A leucine on one of the target's helices sat in the middle of this site, with small alanines and a proline around it and a glycine-containing loop nearby. The target was the ribosomal-protein-alanine N-acetyltransferase of Insolitispirillum peregrinum, and the binder was an 87-residue minibinder. Nothing was measured at the bench: all structures and outcomes here are computed predictions.

Target sequence: MAGNFVPMSPMTDADQTPDQTIATTAHAPLLAAIHGEAFADPWDSAAFVALLNDPTNSALLFAQDGEPVGFILCRLVLDEAEIITIATRPCCQRQGWGRRMITSMTASLRAGGAATLFLEVADDNSAAQALYEQGGFQTVGRRKGYYPPHHAGERARDALVMSLAL

Starting binder: MDDEEFEEKLKKLLKSKEKEEVSVKFKDGVAFFSPWPSRNKKKGTYPLYVVKNGKIKTVEFPADFVDNPTDESVRKVRRAIKRILRR

Co-folded model of the target and the binder:
Amino acid sequence: MAGNFVPMSPMTDADQTPDQTIATTAHAPLLAAIHGEAFADPWDSAAFVALLNDPTNSALLFAQDGEPVGFILCRLVLDEAEIITIATRPCCQRQGWGRRMITSMTASLRAGGAATLFLEVADDNSAAQALYEQGGFQTVGRRKGYYPPHHAGERARDALVMSLAL
Amino acid sequence: MDDEEFEEKLKKLLKSKEKEEVSVKFKDGVAFFSPWPSRNKKKGTYPLYVVKNGKIKTVEFPADFVDNPTDESVRKVRRAIKRILRR
């Protein structure tokens, strides 16, 4: 009997929506720090200043509970977009943030007139490939020797070119 | 930069409510303030991010200070930043 009513609190609906903001050159040191946590060969703050000064580039920065989570940086020229880089802090990985950031950015790119979103991913990076496939990306090409090898003396690694219709 | 100069810059940032960053360089790091947006409404805080030696630290302070920063609250934030930067 008592189970027929769920107590309702009008002030406690799920307000755990992650914060996102457009990144500007003022965020470049933060983007570089996140990138440095996520990549062995990271880009520095000056690189992000240069990227964000290009009006075809845009980046979204994400935070949860006041803590920075990650960012995604894309380029849009006419109706074609590409992911320049995407980074999630190690403390936040494997929690679905990659998909969330891509979803938010595709909404922004679509509003900006993008018809297609491209990316390149190493052919040996099966985790990233699976993430992109779950998001609807399809392989549309391959670039031989696109990435340097992981270790000196190994062969250069191919890139898969993937696309998503927006 | 001396403490008084830093506190005046922080007061201006808190009053502006714009996404204007105040950055302060220290020996081995940079602190910058981005008070926007706070999504932790349960805590009622805004983050200030400190990047030192490639590491990110977050200092949170009460959001109601944005509308009425006092000298005391600004000194508390300055001291917290300095503590982070000294390790």

At the start, binder F32, V51 and I56 gathered around that leucine, target L30, while binder P47, Y49 and T58 lay along target G66 to P68. Each candidate was made from the best design so far, the parent sequence, and compared with it.

The first candidate combined S34E in strand 2 with P47A in strand 3, and it ranked lower. Binder E34 gained a hydrogen bond to target H27, but A47 only grazed target G66, where the proline had rested, and binder I56 lost target I34. The lost packing may have outweighed the new bond, though neither change was tested alone.

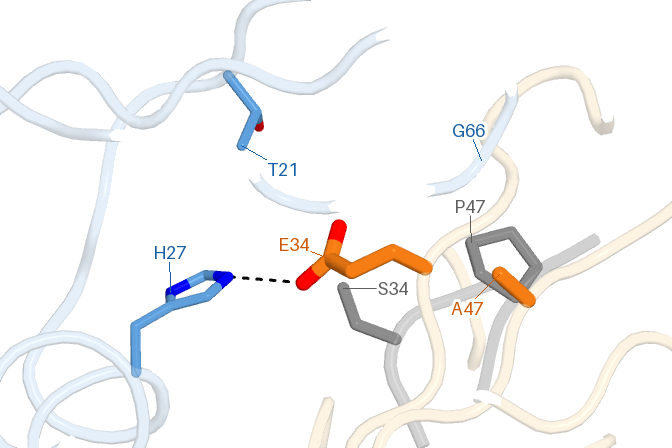
S34E and P47A near target T21, H27 and G66, with old side chains in gray, new ones in orange and target residues in blue. Here and below, any dashes link polar atoms that lie close in one sampled model; the description keeps to bonds found in a majority of the models.

Y49W, in strand 3, was predicted to strengthen binding. The tyrosine had touched target P68 and hydrogen-bonded to the G66 backbone. Tryptophan kept both interactions and also packed against target L30, A63, G66 and E67, so its larger ring probably bridged the helix and the loop region better. The pose shifted, bringing binder E21 into a hydrogen bond with target H27 and binder N40 into one with the target D65 backbone. This candidate became the parent sequence.

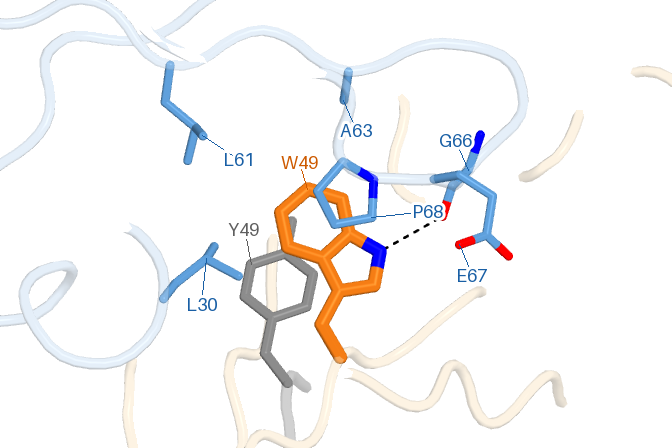
Y49W among target L30, L61, A63, G66, E67 and P68.

F33Y, in strand 2, left the ranking about the same. Neither ring made steady contact with the target. Elsewhere, binder K41 gained a hydrogen bond to the target D15 backbone while binder E21 lost H27, possibly an even trade. The change was not kept.

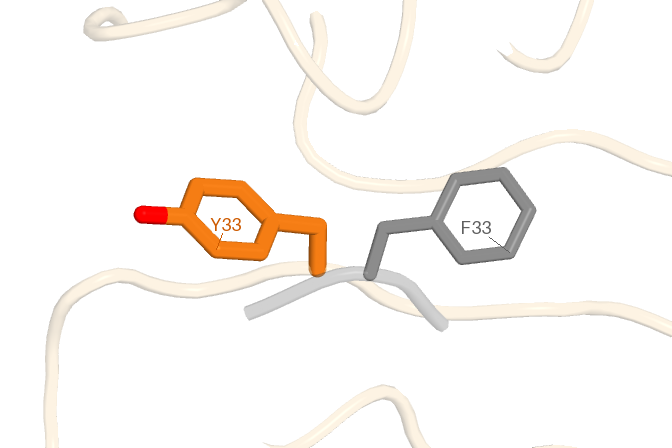
F33Y, with no target residue close enough to draw.

With I56R in strand 4, the modelled interface deteriorated sharply. The isoleucine had nestled against target L30, A33, I34 and R89, whereas the arginine variant could not be placed on the target with confidence. A long, charged side chain was probably a poor match for a greasy patch bordered by another arginine.

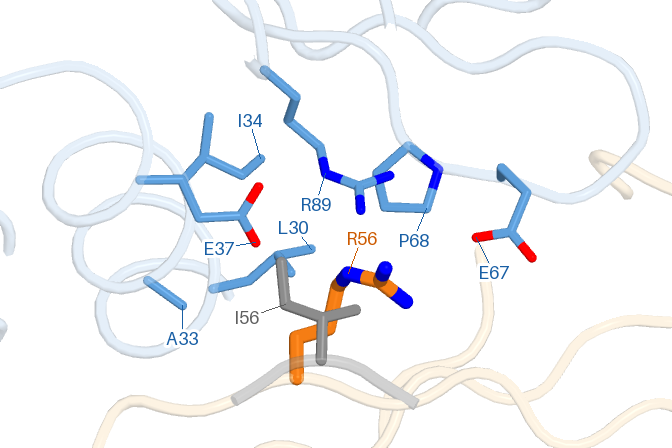
I56R with target L30, A33, I34, E37, E67, P68 and R89.

P35K in strand 2 and P47F in strand 3 together ranked higher. Binder P35 had only brushed target M11, and the lysine found no steady partner. F47 covered target D65 as well as G66, plausibly because a flat ring can lie close against a loop at a glycine. As the pose shifted, binder K19 hydrogen-bonded to the target Q20 backbone, the N40 bond disappeared, and binder E60 was no longer near the like-charged target E67. The credit could not be divided, and both changes joined W49 in the parent sequence.

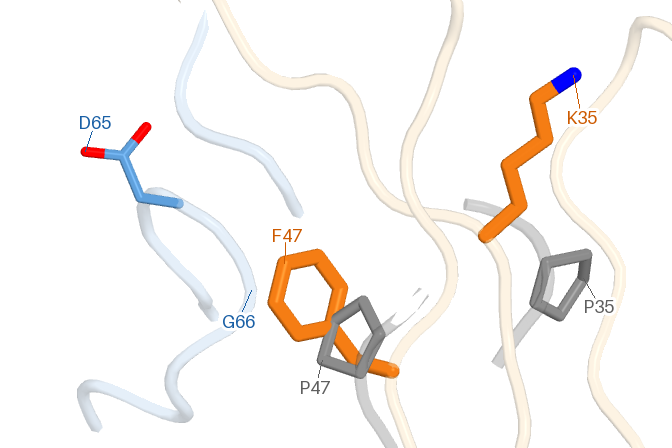
P47F and P35K, with target D65 and G66.

The predicted effect of L10I in helix 1 plus F33Y was strongly negative. Neither position held a steady target contact before or after, so the contacts offered no explanation.

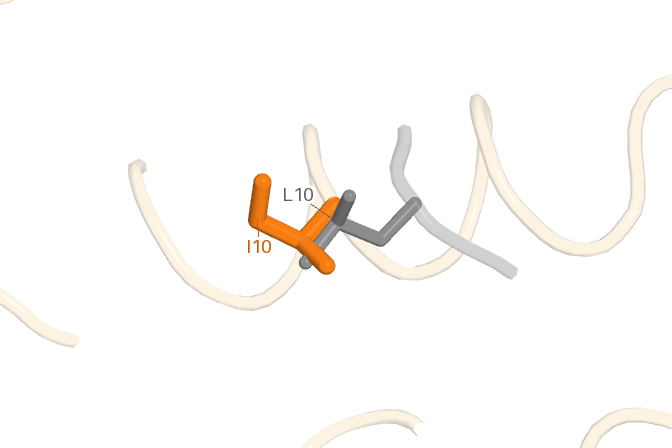
L10I, with the old binder laid onto the new pose and no target residue near enough to show.

V24P, in strand 1, was computed to be highly unfavorable. Neither valine nor proline engaged the target, but binder K19 lost its bond to target Q20. Proline lacks a backbone amide hydrogen and fits poorly within most strands, so it may have distorted this part of the binder.

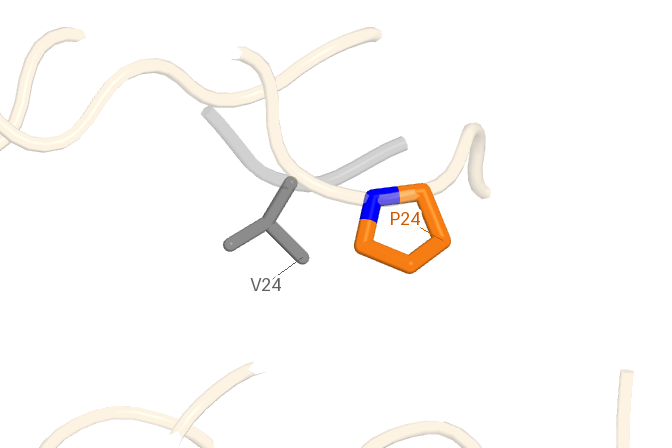
V24P, with no target residue within drawing range.

Pairing E21L in strand 1 with F32Y in strand 2 gave a candidate that ranked far lower. Binder L21 still touched target H27 but could not hydrogen-bond to it as the glutamate had. F32 had by then settled against target A26 and H27; the tyrosine packed against H27 and L30 and hydrogen-bonded to the A26 and L30 backbone. The binder's K19 bond was lost too. The new polar contacts apparently did not compensate, although either change could have been responsible.

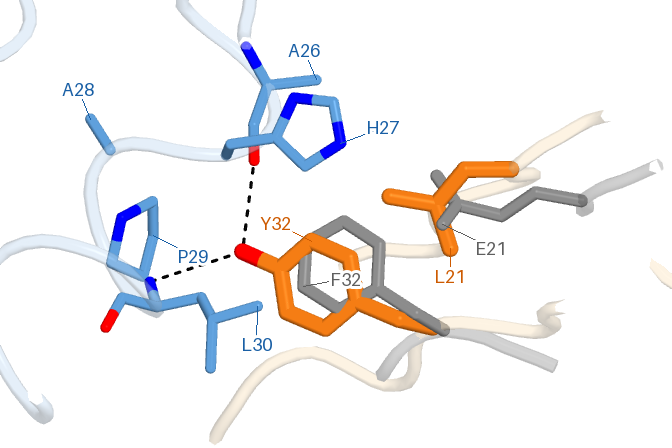
F32Y and E21L beside target A26, H27, A28, P29 and L30.

K12R in helix 1, together with V24P, was predicted to weaken binding greatly. Both positions stayed clear of the target. Since V24P had done similar damage alone, this said little about the arginine.

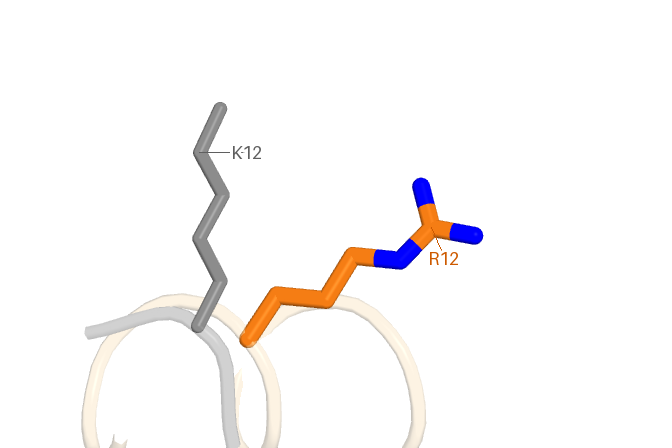
K12R, with the old binder laid onto the new pose and no target residue nearby.

For T58I, in strand 4, the predicted effect was roughly neutral. The threonine had both touched and hydrogen-bonded to target E67. Isoleucine gave up the bond but packed against E67 and P68, and the backbone of binder R39 gained a hydrogen bond to target D65. These gains may have balanced the loss, and the parent sequence kept its threonine.

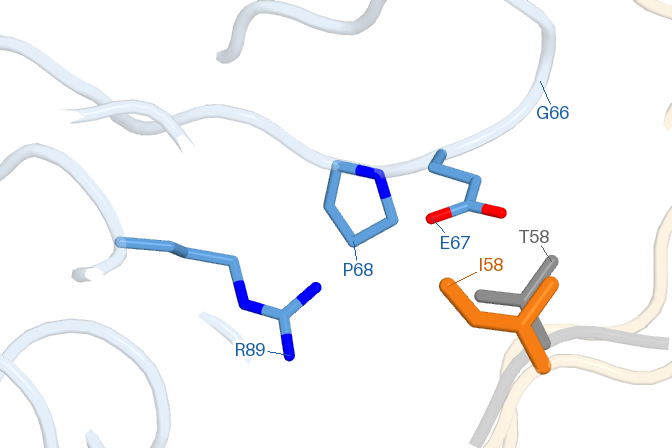
T58I next to target G66, E67, P68 and R89.

K25Q, in strand 1, ranked much lower. Neither side chain had a steady partner on the target. The change removed a positive charge, but the contacts did not show why that should matter.

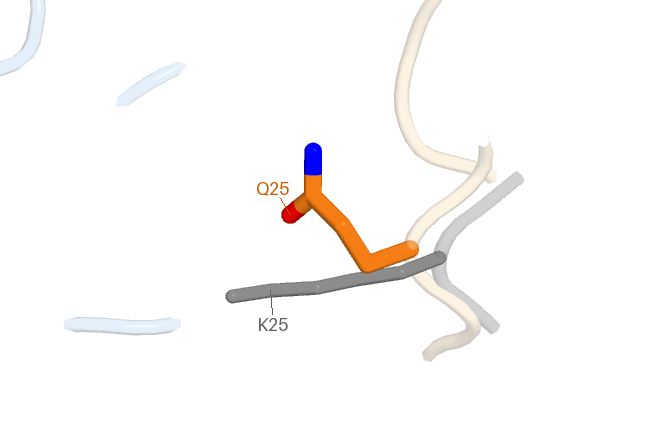
K25Q, with no target residue close enough to appear.

When V24P was combined with F33Y, the modelled interface deteriorated badly. The pose shifted, with neither position in steady contact before or after. The result matched the other candidates carrying P24.

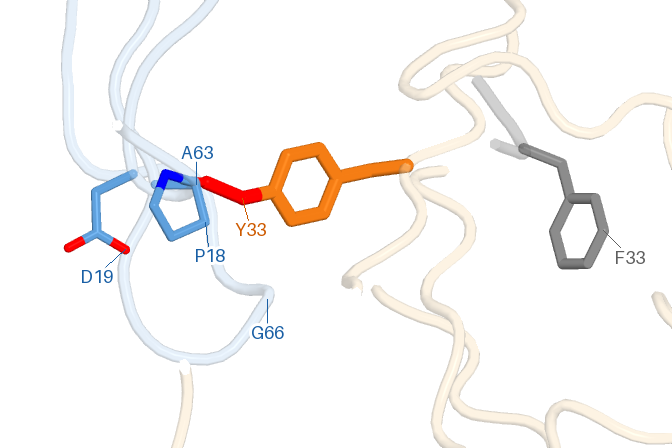
F33Y with target P18, D19, A63 and G66, the old binder laid onto the new pose.

V22N with K25Q, both in strand 1, was computed to be unfavorable. Binder N22 just reached target A26, which the valine had not, and Q25 remained out of contact. Binder S23 picked up A26 and I56 picked up P68, but the binder lost the K19 and E21 hydrogen bonds and the F32 contact with A26. This suggested a rearranged edge of the interface, without explaining why the drop was smaller than with K25Q alone.

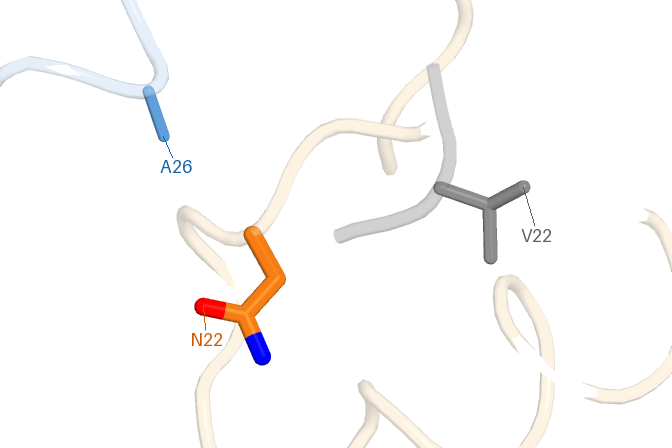
V22N near target A26, with the old binder laid onto the new pose.

F33Y alone, now on the parent sequence carrying K35 and F47, was predicted to weaken binding severely. Again neither ring made steady target contact. The same change had been neutral earlier, so its effect seemed to depend on the surrounding sequence or pose. It could also account for the result with L10I.

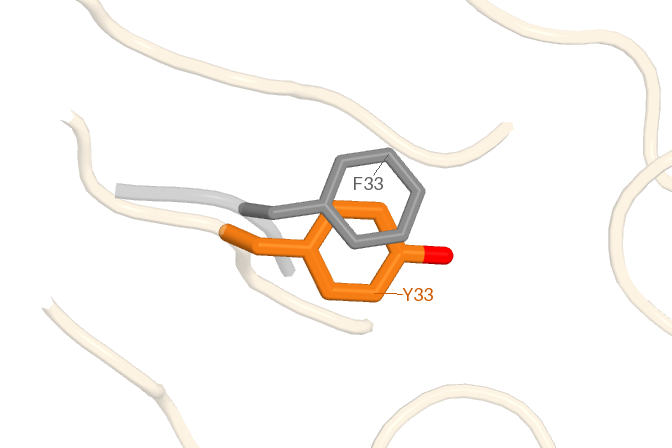
F33Y, with no target residue in range.

F33Y plus the loop change D67Q also ranked far lower. Neither binder position engaged the target before or after, and D67Q brought no evident rescue of the tyrosine variant.

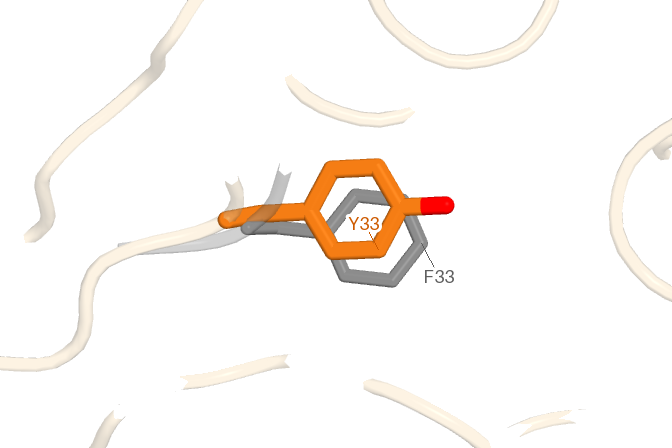
F33Y, with no neighboring target residue to draw.

The best design overall carried P35K, P47F and Y49W. It ranked far higher than the start, and its interface was predicted with confidence.

Final binder: MDDEEFEEKLKKLLKSKEKEEVSVKFKDGVAFFSKWPSRNKKKGTYFLWVVKNGKIKTVEFPADFVDNPTDESVRKVRRAIKRILRR

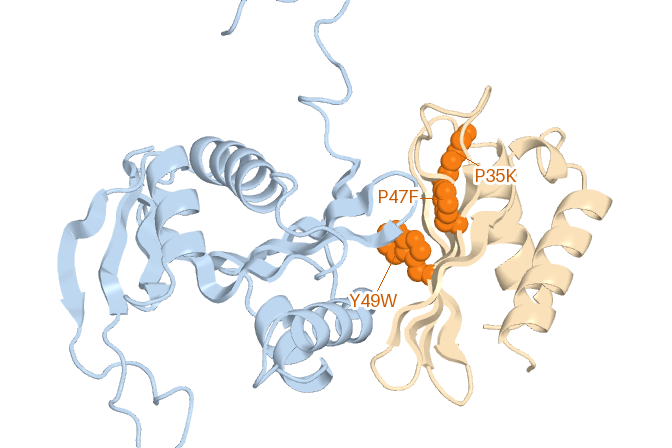
The final complex, with the target in pale blue, the binder in pale orange and side chains that differ from the start as orange spheres.

For this target, the predictions favored a hydrophobic, aromatic binder face with hydrogen bonds around its rim. The clearest preference was tryptophan at binder 49, spanning target L30, L61, A63 and P68 while bonding to the G66 backbone. Nonpolar V30, V51 and I56 covered the target helix from P29 to I34, and F32 met A26 and H27. F47, favored in combination with K35, lay over target D65 and G66, while binder W36 covered target D19 to T21, A63 and G66. At the rim, binder E21 bonded to target H27 and K19 to the Q20 backbone, and binder 58 accepted either threonine or isoleucine against target E67.

The predictions argued against arginine at binder 56, proline at 24, glutamine at 25 and, in the final background, tyrosine at 33. Only the first of those positions made steady target contact, so the favored designs also preserved the strand residues that probably support the binding face.